Client: The target is a hydrolase from Bacillales: MKEISAGGVVYRRNGDALELLMIEDRYSKWTLAKGKKEPGETDEETALREIEEETGVRGRIIAKLETVHYRYFHPKHGDVDKEVHYYLVEARSDDVTPQLSEITKAVWLPVNKAWQLQKEEGYDNNRSVIWKALNRLGVQPS

The starting nanobody, numbered sequentially along its chain, is: DVQLVESGGGLVQPGGSLRLSCAASESIFSKLDMAWYRQGPGEQRELVAVIEDNGRTYYADSVKGRFTISRDNAKNMVYLLMSNLRPEDTAVYYCNRFFYGPWGQGTQVTVSS

Modelled complex:
């Protein structure tokens, strides 16, 4: 079974600080907002919709970052081949309202803290996505 | 504070190779993510490559497949092996902790025929 999802690395500038929107899922892992594509959507539309649904943050697509592929077992569907299309997304709103049915927290973090948090408490397949976001954003020491 | 000394730059022809070195004085070096940056003439400084404390590496698209970052934690060293050099790689190269300053003097790499 093939499953298509989209999401993104959402960023904002808060004064001199560059921040990323990170979410904590119900398994206490820190990850990126994403969700399943609905019929008739583009991947970009899916990404923006899922980001807003899960976190309350509206955004604008800046660039494609990466498509991540992996498999998992579903009790009903058996083996699922999943692909997730990740985008770099500029935040168009600041307020966070986590969708508690899906995630436990959504927070803005400075990029250095987001990088370290994902390393320590995130999923391996998100690492390259966050790297591409940071590289695209031109992250430098202040 | 961390003191970082870059070396190994020079003049090289297109297609050539250089190995840059970064000596760090930080006692917790083995726990730091380290990076190479570069700044070309009239350009902003850009991120080139990162190596994590566990050895995992990341590269800017412009250098991927041509540059290799590595580290020697016993010697507090970070290296950047640059192969198949192009004129657009001409820059001052800086080593630093990922996300943190301050900047050292850097080492000049000039790729010219």
């Amino acid at each position: 079974m093939k499953e298509i999802s989209a999401g993104g690395v959402v960023y904002r500038r808060n004064g001199d600080a560059l921040e990323l929107l990170m979410i904590e899922d119900r398994y206490s892992k820190w990850t990126l907002a994403k969700g399943k594509k609905e019929p008739g959507e583009t991947d970009e539309e899916t990404a923006l919709r899922e980001i807003e649904e899960e976190t309350g943050v509206r955004g604008r697509i800046i660039a494609k970052l990466e498509t991540v592929h992996y498999r998992y077992f579903h009790p009903k569907h058996g083996d699922v081949d999943k692909e997730v299309h990740y985008y770099l997304v500029e935040a168009r709103s600041d307020d966070v309202t986590p969708q508690l049915s899906e995630i436990t927290k959504a927070v803005w973090l400075p990029v250095n803290k987001a990088w370290q948090l994902q390393k320590e408490e995130g999923y391996d397949n998100n690492r390259s996505v966050i790297w591409k976001a940071l590289n695209r954003l031109g992250v430098q020491p202040s | 504070d961390v003191q970082l000394v870059e070396s190994g730059g020079g003049l090289v022809q297109p297609g050539g190779s250089l190995r840059l070195s970064c000596a760090a004085s930080e006692s917790i070096f083995s726990k730091l993510d380290m990076a190479w940056y570069r700044q070309g003439p009239g350009e902003q400084r850009e991120l080139v490559a990162v190596i994590e404390d566990n050895g995992r590496t990341y590269y800017a698209d412009s250098v991927k497949g041509r540059f290799t970052i590595s580290r020697d934690n016993a010697k507090n060293m970070v290296y950047l092996l640059m192969s198949n050099l192009r004129p657009e790689d001409t820059a001052v190269y800086y080593c630093n902790r990922f996300f943190y300053g301050p900047w050292g003097q850097g080492t000049q790499v000039t790729v010219s025929s």

All structures and binding effects here are computed, not measured.

What is the net effect on binding of swapping the binder's Tyr58 to Lys?

Consultant: A large predicted loss. In CDR2, Tyr58 lies against target Trp115, Arg127 and Trp131 and hydrogen-bonds to that arginine. With lysine, no reliable pose emerges, plausibly because it removes the ring and puts a positive charge beside another. The starting design remains the template.

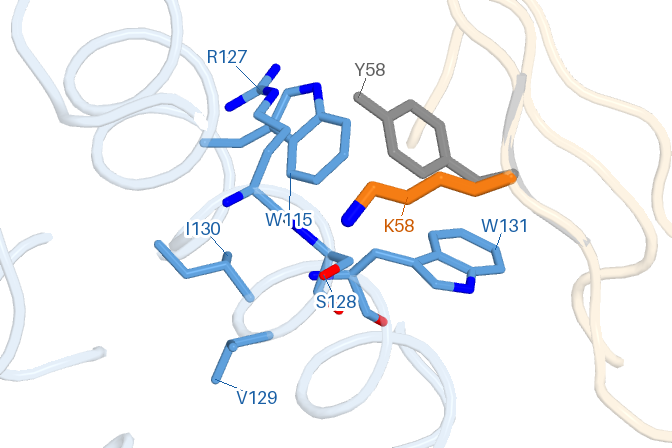
Tyr58 to Lys on the earlier pose, with the old side chain gray, the new one orange and target residues, including Trp115, Arg127 and Trp131, blue. Each close-up shows one of several predicted models, with close polar atoms joined by dashes; the text counts only contacts that most of the models share.

Client: Do Tyr58 to Phe and Tyr59 to Phe give better affinity than the template has?

Consultant: Yes, better predicted affinity. Phe58 keeps all three packing partners without the hydrogen bond, so the hydroxyl seems dispensable. Position 59 still bonds to target Trp131 through its backbone. Binder Glu52 gains a salt bridge to target Lys119 and loses contact with Trp115. This becomes the template.

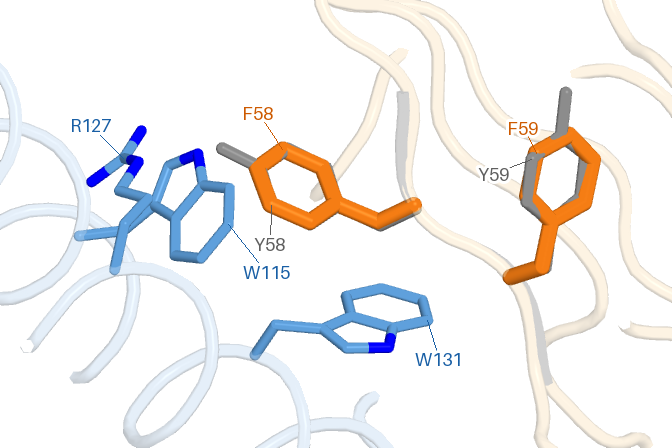
Tyr58 to Phe and Tyr59 to Phe, with target Trp115, Arg127 and Trp131.

Client: Which way does affinity move with Gly101 to Val?

Consultant: Downward, in the prediction. This CDR3 glycine only grazes target Pro141 and Ser142. Valine rests against both, but binder Phe99 loses target Leu134, which may outweigh the added packing.

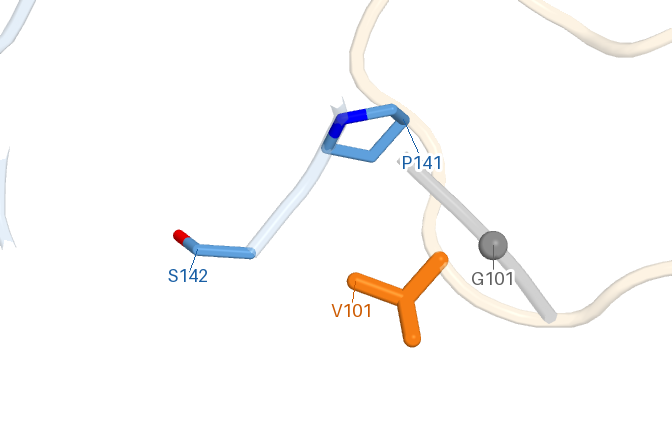
Gly101 to Val, with target Pro141 and Ser142.

Client: Do Val50 to Leu and Glu52 to Asp hurt binding?

Consultant: No, they are predicted to help. In CDR2, the longer Leu50 reaches target Trp115 as well as Trp131, probably covering more hydrophobic surface. The shorter Asp52 keeps the salt bridge to target Arg127 but gives up Lys119. Both swaps carry forward.

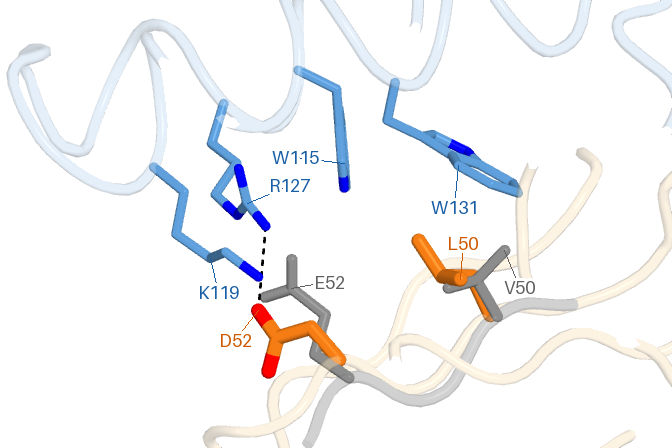
Val50 to Leu and Glu52 to Asp, with target Trp115, Lys119, Arg127 and Trp131.

Client: What is the net effect of Asn96 to Ile?

Consultant: A gain in predicted binding. Asn96, in CDR3, hardly reaches target Pro141, whereas isoleucine settles against it, apparently a better match for that nonpolar ring. Hydrogen bonds also appear from binder Tyr37 to the target's Val139 backbone, and between the backbones of binder Phe99 and target Ser142. Ile96 joins the template.

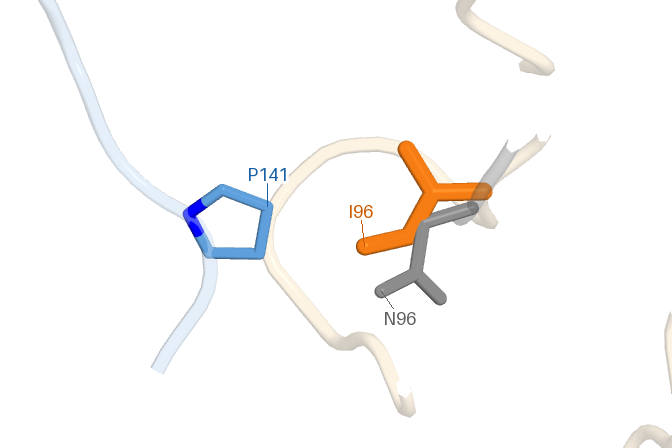
Asn96 to Ile, with target Pro141.

Client: Do Asp33 to Met, Phe58 to Thr and Phe98 to Asp improve affinity?

Consultant: No, predicted affinity is much poorer, with no dependable pose. In the template, CDR1's Asp33 hydrogen-bonds to target Trp115 and pairs with Lys119, while both phenylalanines lean on that tryptophan. Losing any of these could matter.

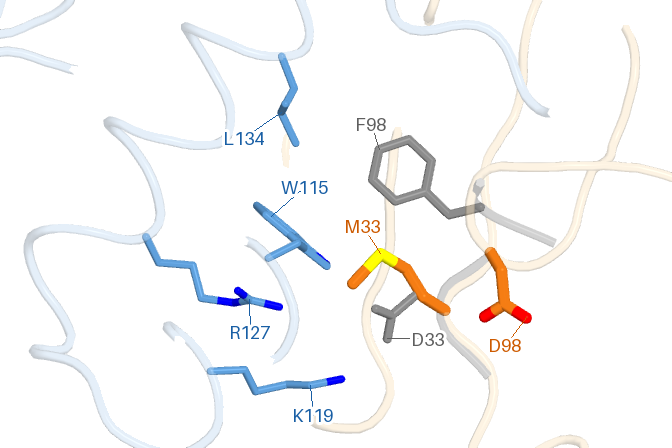
Asp33 to Met and Phe98 to Asp on the earlier pose, with target Trp115, Lys119 and Leu134.

Client: Where does affinity go with Leu50 to Val, Asp52 to Ser and Arg56 to Ala?

Consultant: Sharply downward, as modelled. Leu50 covers the target's two tryptophans, while Asp52 and Arg56 engage target Arg127. None of the smaller replacements holds a stable contact, and the binder shifts. Its Leu47 loses a backbone hydrogen bond to target Asn135, and its Phe98 leaves target Leu134.

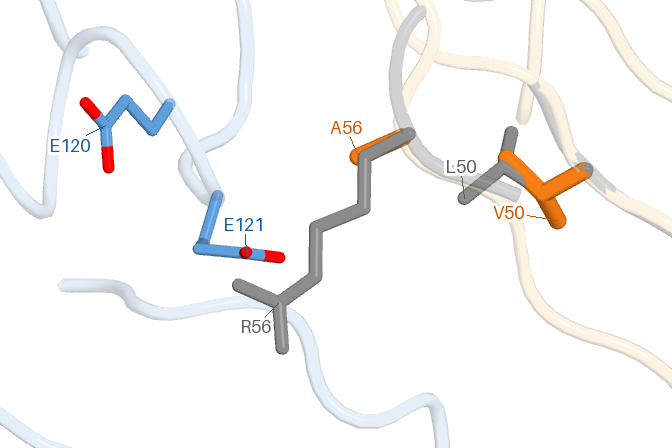
Arg56 to Ala and Leu50 to Val, with the old binder laid onto the new pose beside target Glu120 and Glu121.

Client: Do Phe58 to Met and Phe59 to Leu hurt binding?

Consultant: Yes, predicted binding suffers badly. Yet Met58 touches the same three target residues, and Leu59 keeps the backbone bond. Only binder Phe99's contact with target Leu134 disappears, so the contacts hardly explain a drop this large.

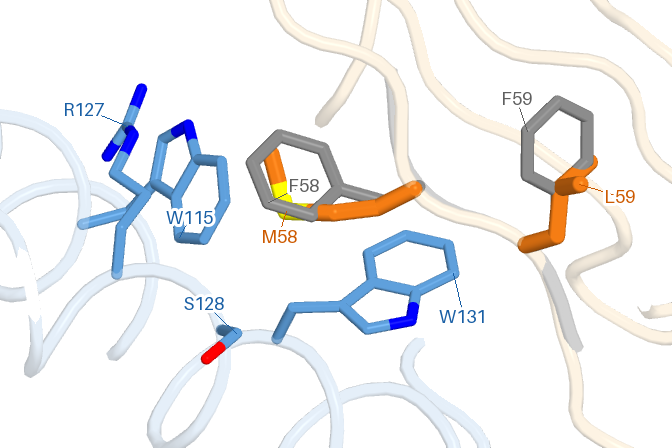
Phe58 to Met and Phe59 to Leu, with target Trp115, Arg127 and Trp131.

Client: What is the net effect of Leu50 to Val alone?

Consultant: A predicted loss in binding. Valine retains target Trp131 but falls short of Trp115, and binder Phe98 loses target Leu134. This suggests that leucine's reach contributes to the earlier gain alongside Asp52. Leu50 stays.

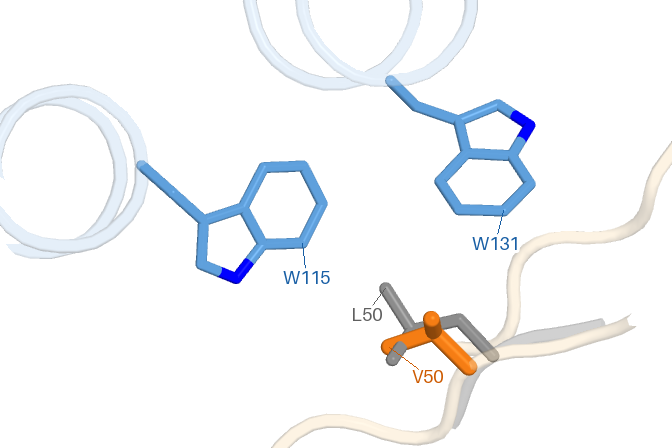
Leu50 to Val, with target Trp115 and Trp131.

Client: Do Asp53 to Phe and Phe99 to Val give better affinity than the template has?

Consultant: No, far poorer computed affinity, and the binder's placement becomes uncertain. Asp53 forms a salt bridge with target Lys119, and Phe99 spans target Val111, Asn112, Trp115, Leu134 and Val139. A charge pair and a broad ring go together, so neither takes sole blame.

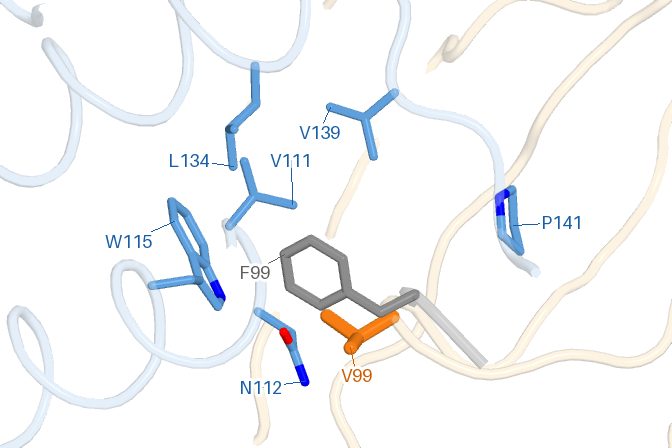
Phe99 to Val on the earlier pose, with target Val111, Asn112, Trp115, Leu134 and Val139.

Client: Which way does affinity move with Phe59 to Trp and Phe99 to Ser?

Consultant: Steeply downward, by prediction. Trp59 preserves the backbone bond, but Ser99 merely brushes target Asn112, Pro141 and Ser142, and binder Tyr100 loses its hydrogen bond to that asparagine. The likelier cause is that a small polar residue cannot replace Phe99's packing.

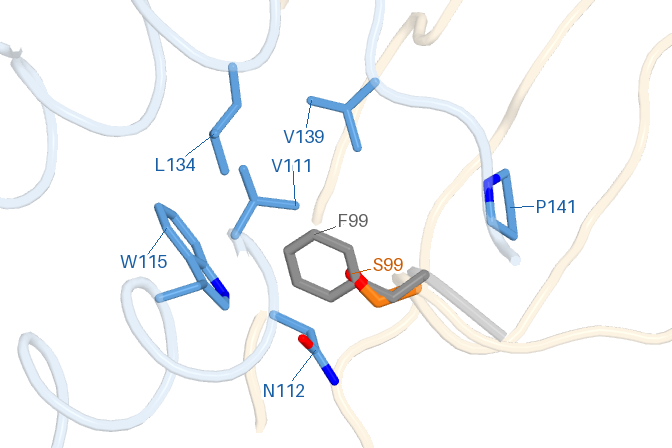
Phe99 to Ser, with target Val111, Asn112, Trp115 and Pro141.

Client: Do Ile28 to Asn, Tyr100 to Lys and Gly101 to Val hurt binding?

Consultant: No, they help predicted binding. Position 28, in CDR1, makes no lasting contact either way, and Lys100 gives up tyrosine's bond to target Asn112. Val101 lies against target Pro141 and Ser142, now adding a backbone-to-backbone bond with the serine. Binder Phe98 picks up target Val139, while binder Phe99 releases target Val139 and Leu134.

Since Val101 alone is unfavorable on an earlier template, its value seems to depend on context, and no single swap can be credited. All three enter the template.

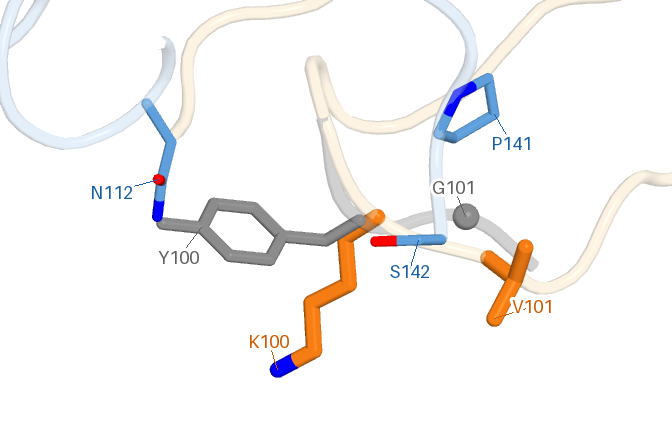
Tyr100 to Lys and Gly101 to Val, with target Asn112, Pro141 and Ser142.

Client: What is the net effect of Phe58 to Val and Phe59 to Tyr?

Consultant: A heavy loss in predicted binding, without a trustworthy pose. Tyr59 makes the same backbone bond in the starting design, so suspicion falls on Val58, probably too short to span target Trp115, Arg127 and Trp131.

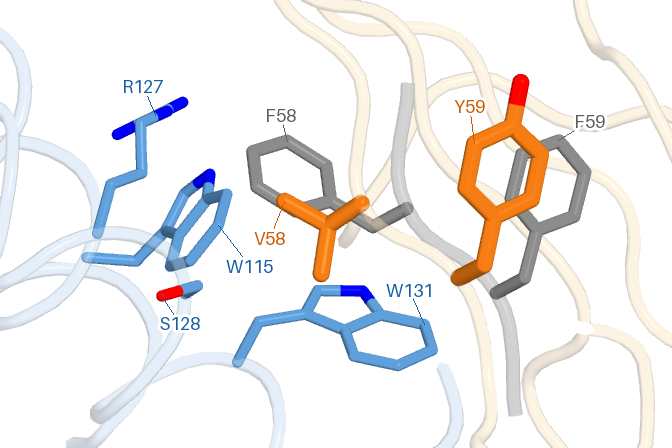
Phe58 to Val and Phe59 to Tyr, with target Trp115, Arg127 and Trp131.

Client: Do Phe58 to Leu and Phe98 to Leu improve affinity?

Consultant: No, modelled affinity is much poorer. Leu58 exchanges target Trp115 for Ser128, and Leu98 keeps target Trp115 but loses Leu134 and Val139. Binder Phe99 also loses its backbone bond to target Ser142. Hydrophobicity alone seems insufficient at one or both positions.

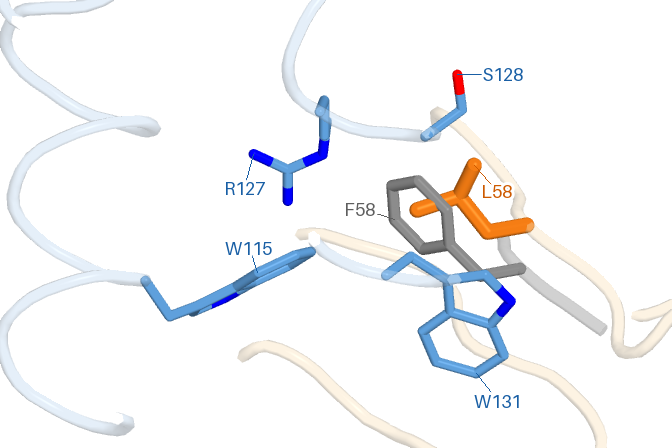
Phe58 to Leu, with target Trp115, Arg127, Ser128 and Trp131.

Client: Where does affinity go with Asp52 to Ile and Phe58 to Trp?

Consultant: Far downward, as computed. Ile52 cannot form the salt bridge to target Arg127 and only skims the surface. Trp58 keeps phenylalanine's partners, so the missing charge is a plausible cause, though the bulkier ring may contribute.

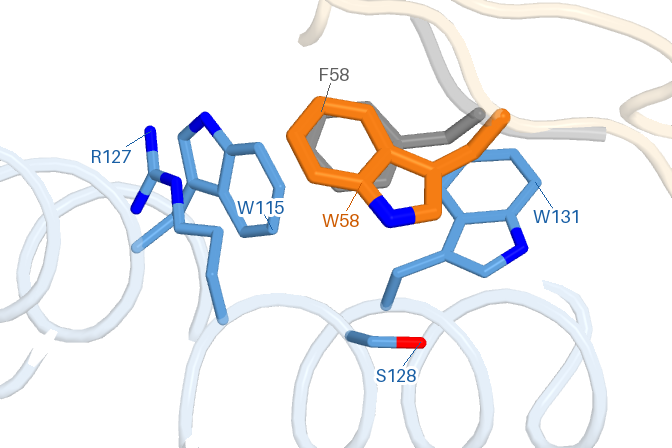
Phe58 to Trp, with target Trp115, Arg127 and Trp131.

Client: Does Asp33 to Leu hurt binding?

Consultant: Yes, severely in the prediction, which settles on no clear pose. Leucine is similar in shape but can neither hydrogen-bond to target Trp115 nor pair with Lys119. As a lone swap, it points directly to the importance of this carboxylate.

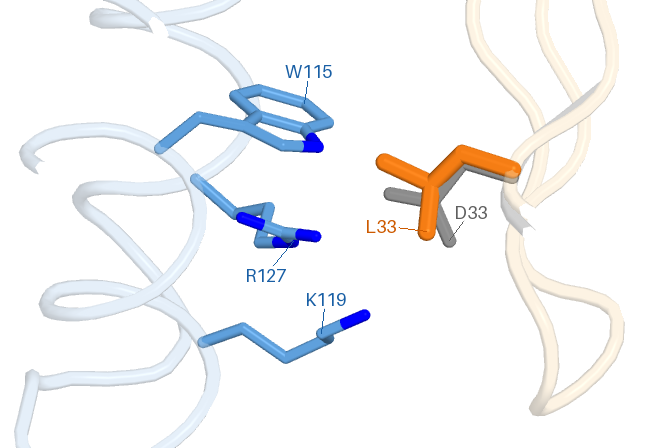
Asp33 to Leu on the earlier pose, with target Trp115, Lys119 and Arg127.

Client: What is the net effect of Arg56 to Phe, Phe59 to Met and Ile96 to Arg?

Consultant: A large predicted loss, with the pose unresolved. In the template, Arg56 rests against target Arg127 despite their like charges, Phe59 supplies its backbone bond, and Ile96 covers target Pro141. A long charged side chain may suit that proline poorly, but the three effects cannot be separated.

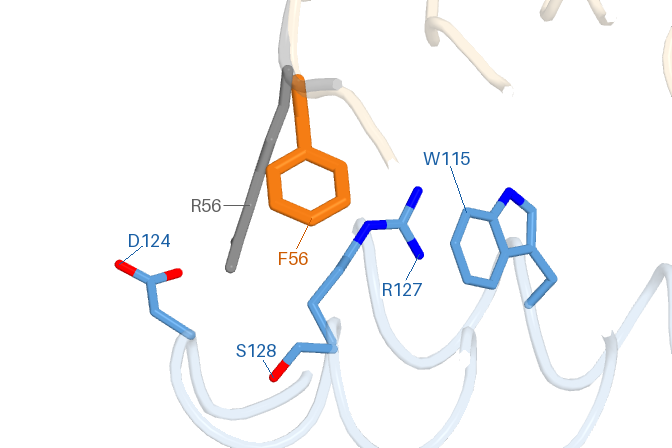
Arg56 to Phe on the earlier pose, with target Trp115, Asp124 and Arg127.

Client: Do Phe59 to Met and Phe99 to Val give better affinity than the template has?

Consultant: No, expected affinity is far poorer, and no convincing pose forms. Methionine could in principle keep position 59's backbone bond, whereas valine probably cannot match Phe99's reach across target Val111, Asn112 and Trp115. The template stands.

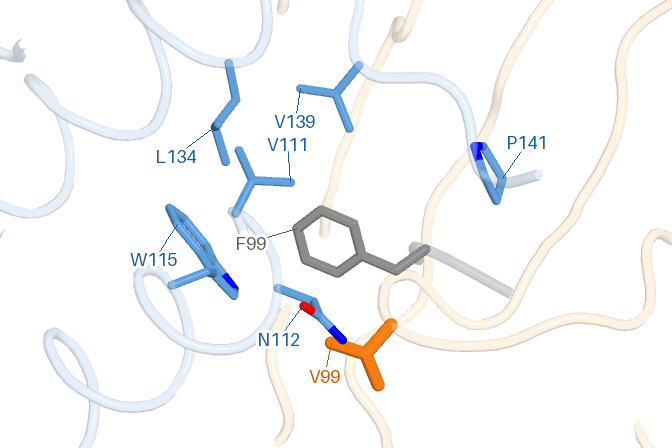
Phe99 to Val, with target Val111, Asn112 and Trp115.

Client: Which design comes out best overall?

Consultant: The one carrying Ile28 to Asn, Val50 to Leu, Glu52 to Asp, Tyr58 to Phe, Tyr59 to Phe, Asn96 to Ile, Tyr100 to Lys and Gly101 to Val. Its predicted binding is far better than the starting design's, and its interface is modelled with confidence.

Its sequence is: DVQLVESGGGLVQPGGSLRLSCAASESNFSKLDMAWYRQGPGEQRELVALIDDNGRTFFADSVKGRFTISRDNAKNMVYLLMSNLRPEDTAVYYCIRFFKVPWGQGTQVTVSS

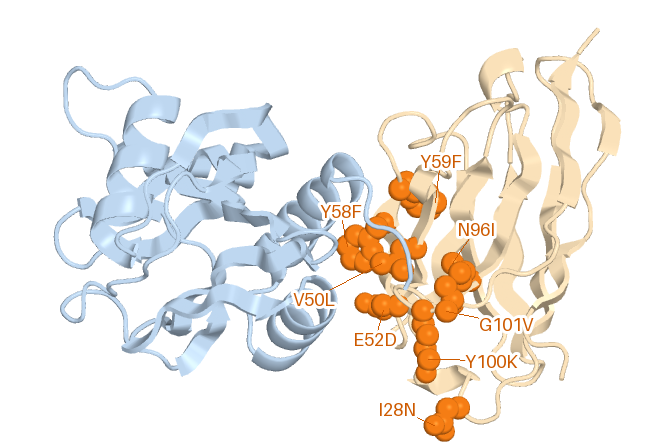
The final complex, with the target pale blue, the binder pale orange and side chains that differ from the start as orange spheres.

Client: What does this target want from a binder?

Consultant: The predictions favor hydrophobic cover over target Trp115 and Trp131 and the nearby nonpolar surface, supplied by leucine at binder position 50 and phenylalanines at 58, 98 and 99. Around that patch they favor acids, with binder Asp33 and Asp53 facing target Lys119 and binder Asp52 facing target Arg127. Near target Pro141 and Ser142, they favor the binder's nonpolar Ile96 and backbone hydrogen bonds from CDR3, with Val101 favorable only in combination.

They argue against removing those acids, shortening Leu50, putting lysine at 58, or exchanging the three phenylalanines for smaller or nonaromatic residues. Single swaps support Asp33, Leu50, Ile96 and avoiding Lys58. The other preferences rest on combined swaps and are less certain.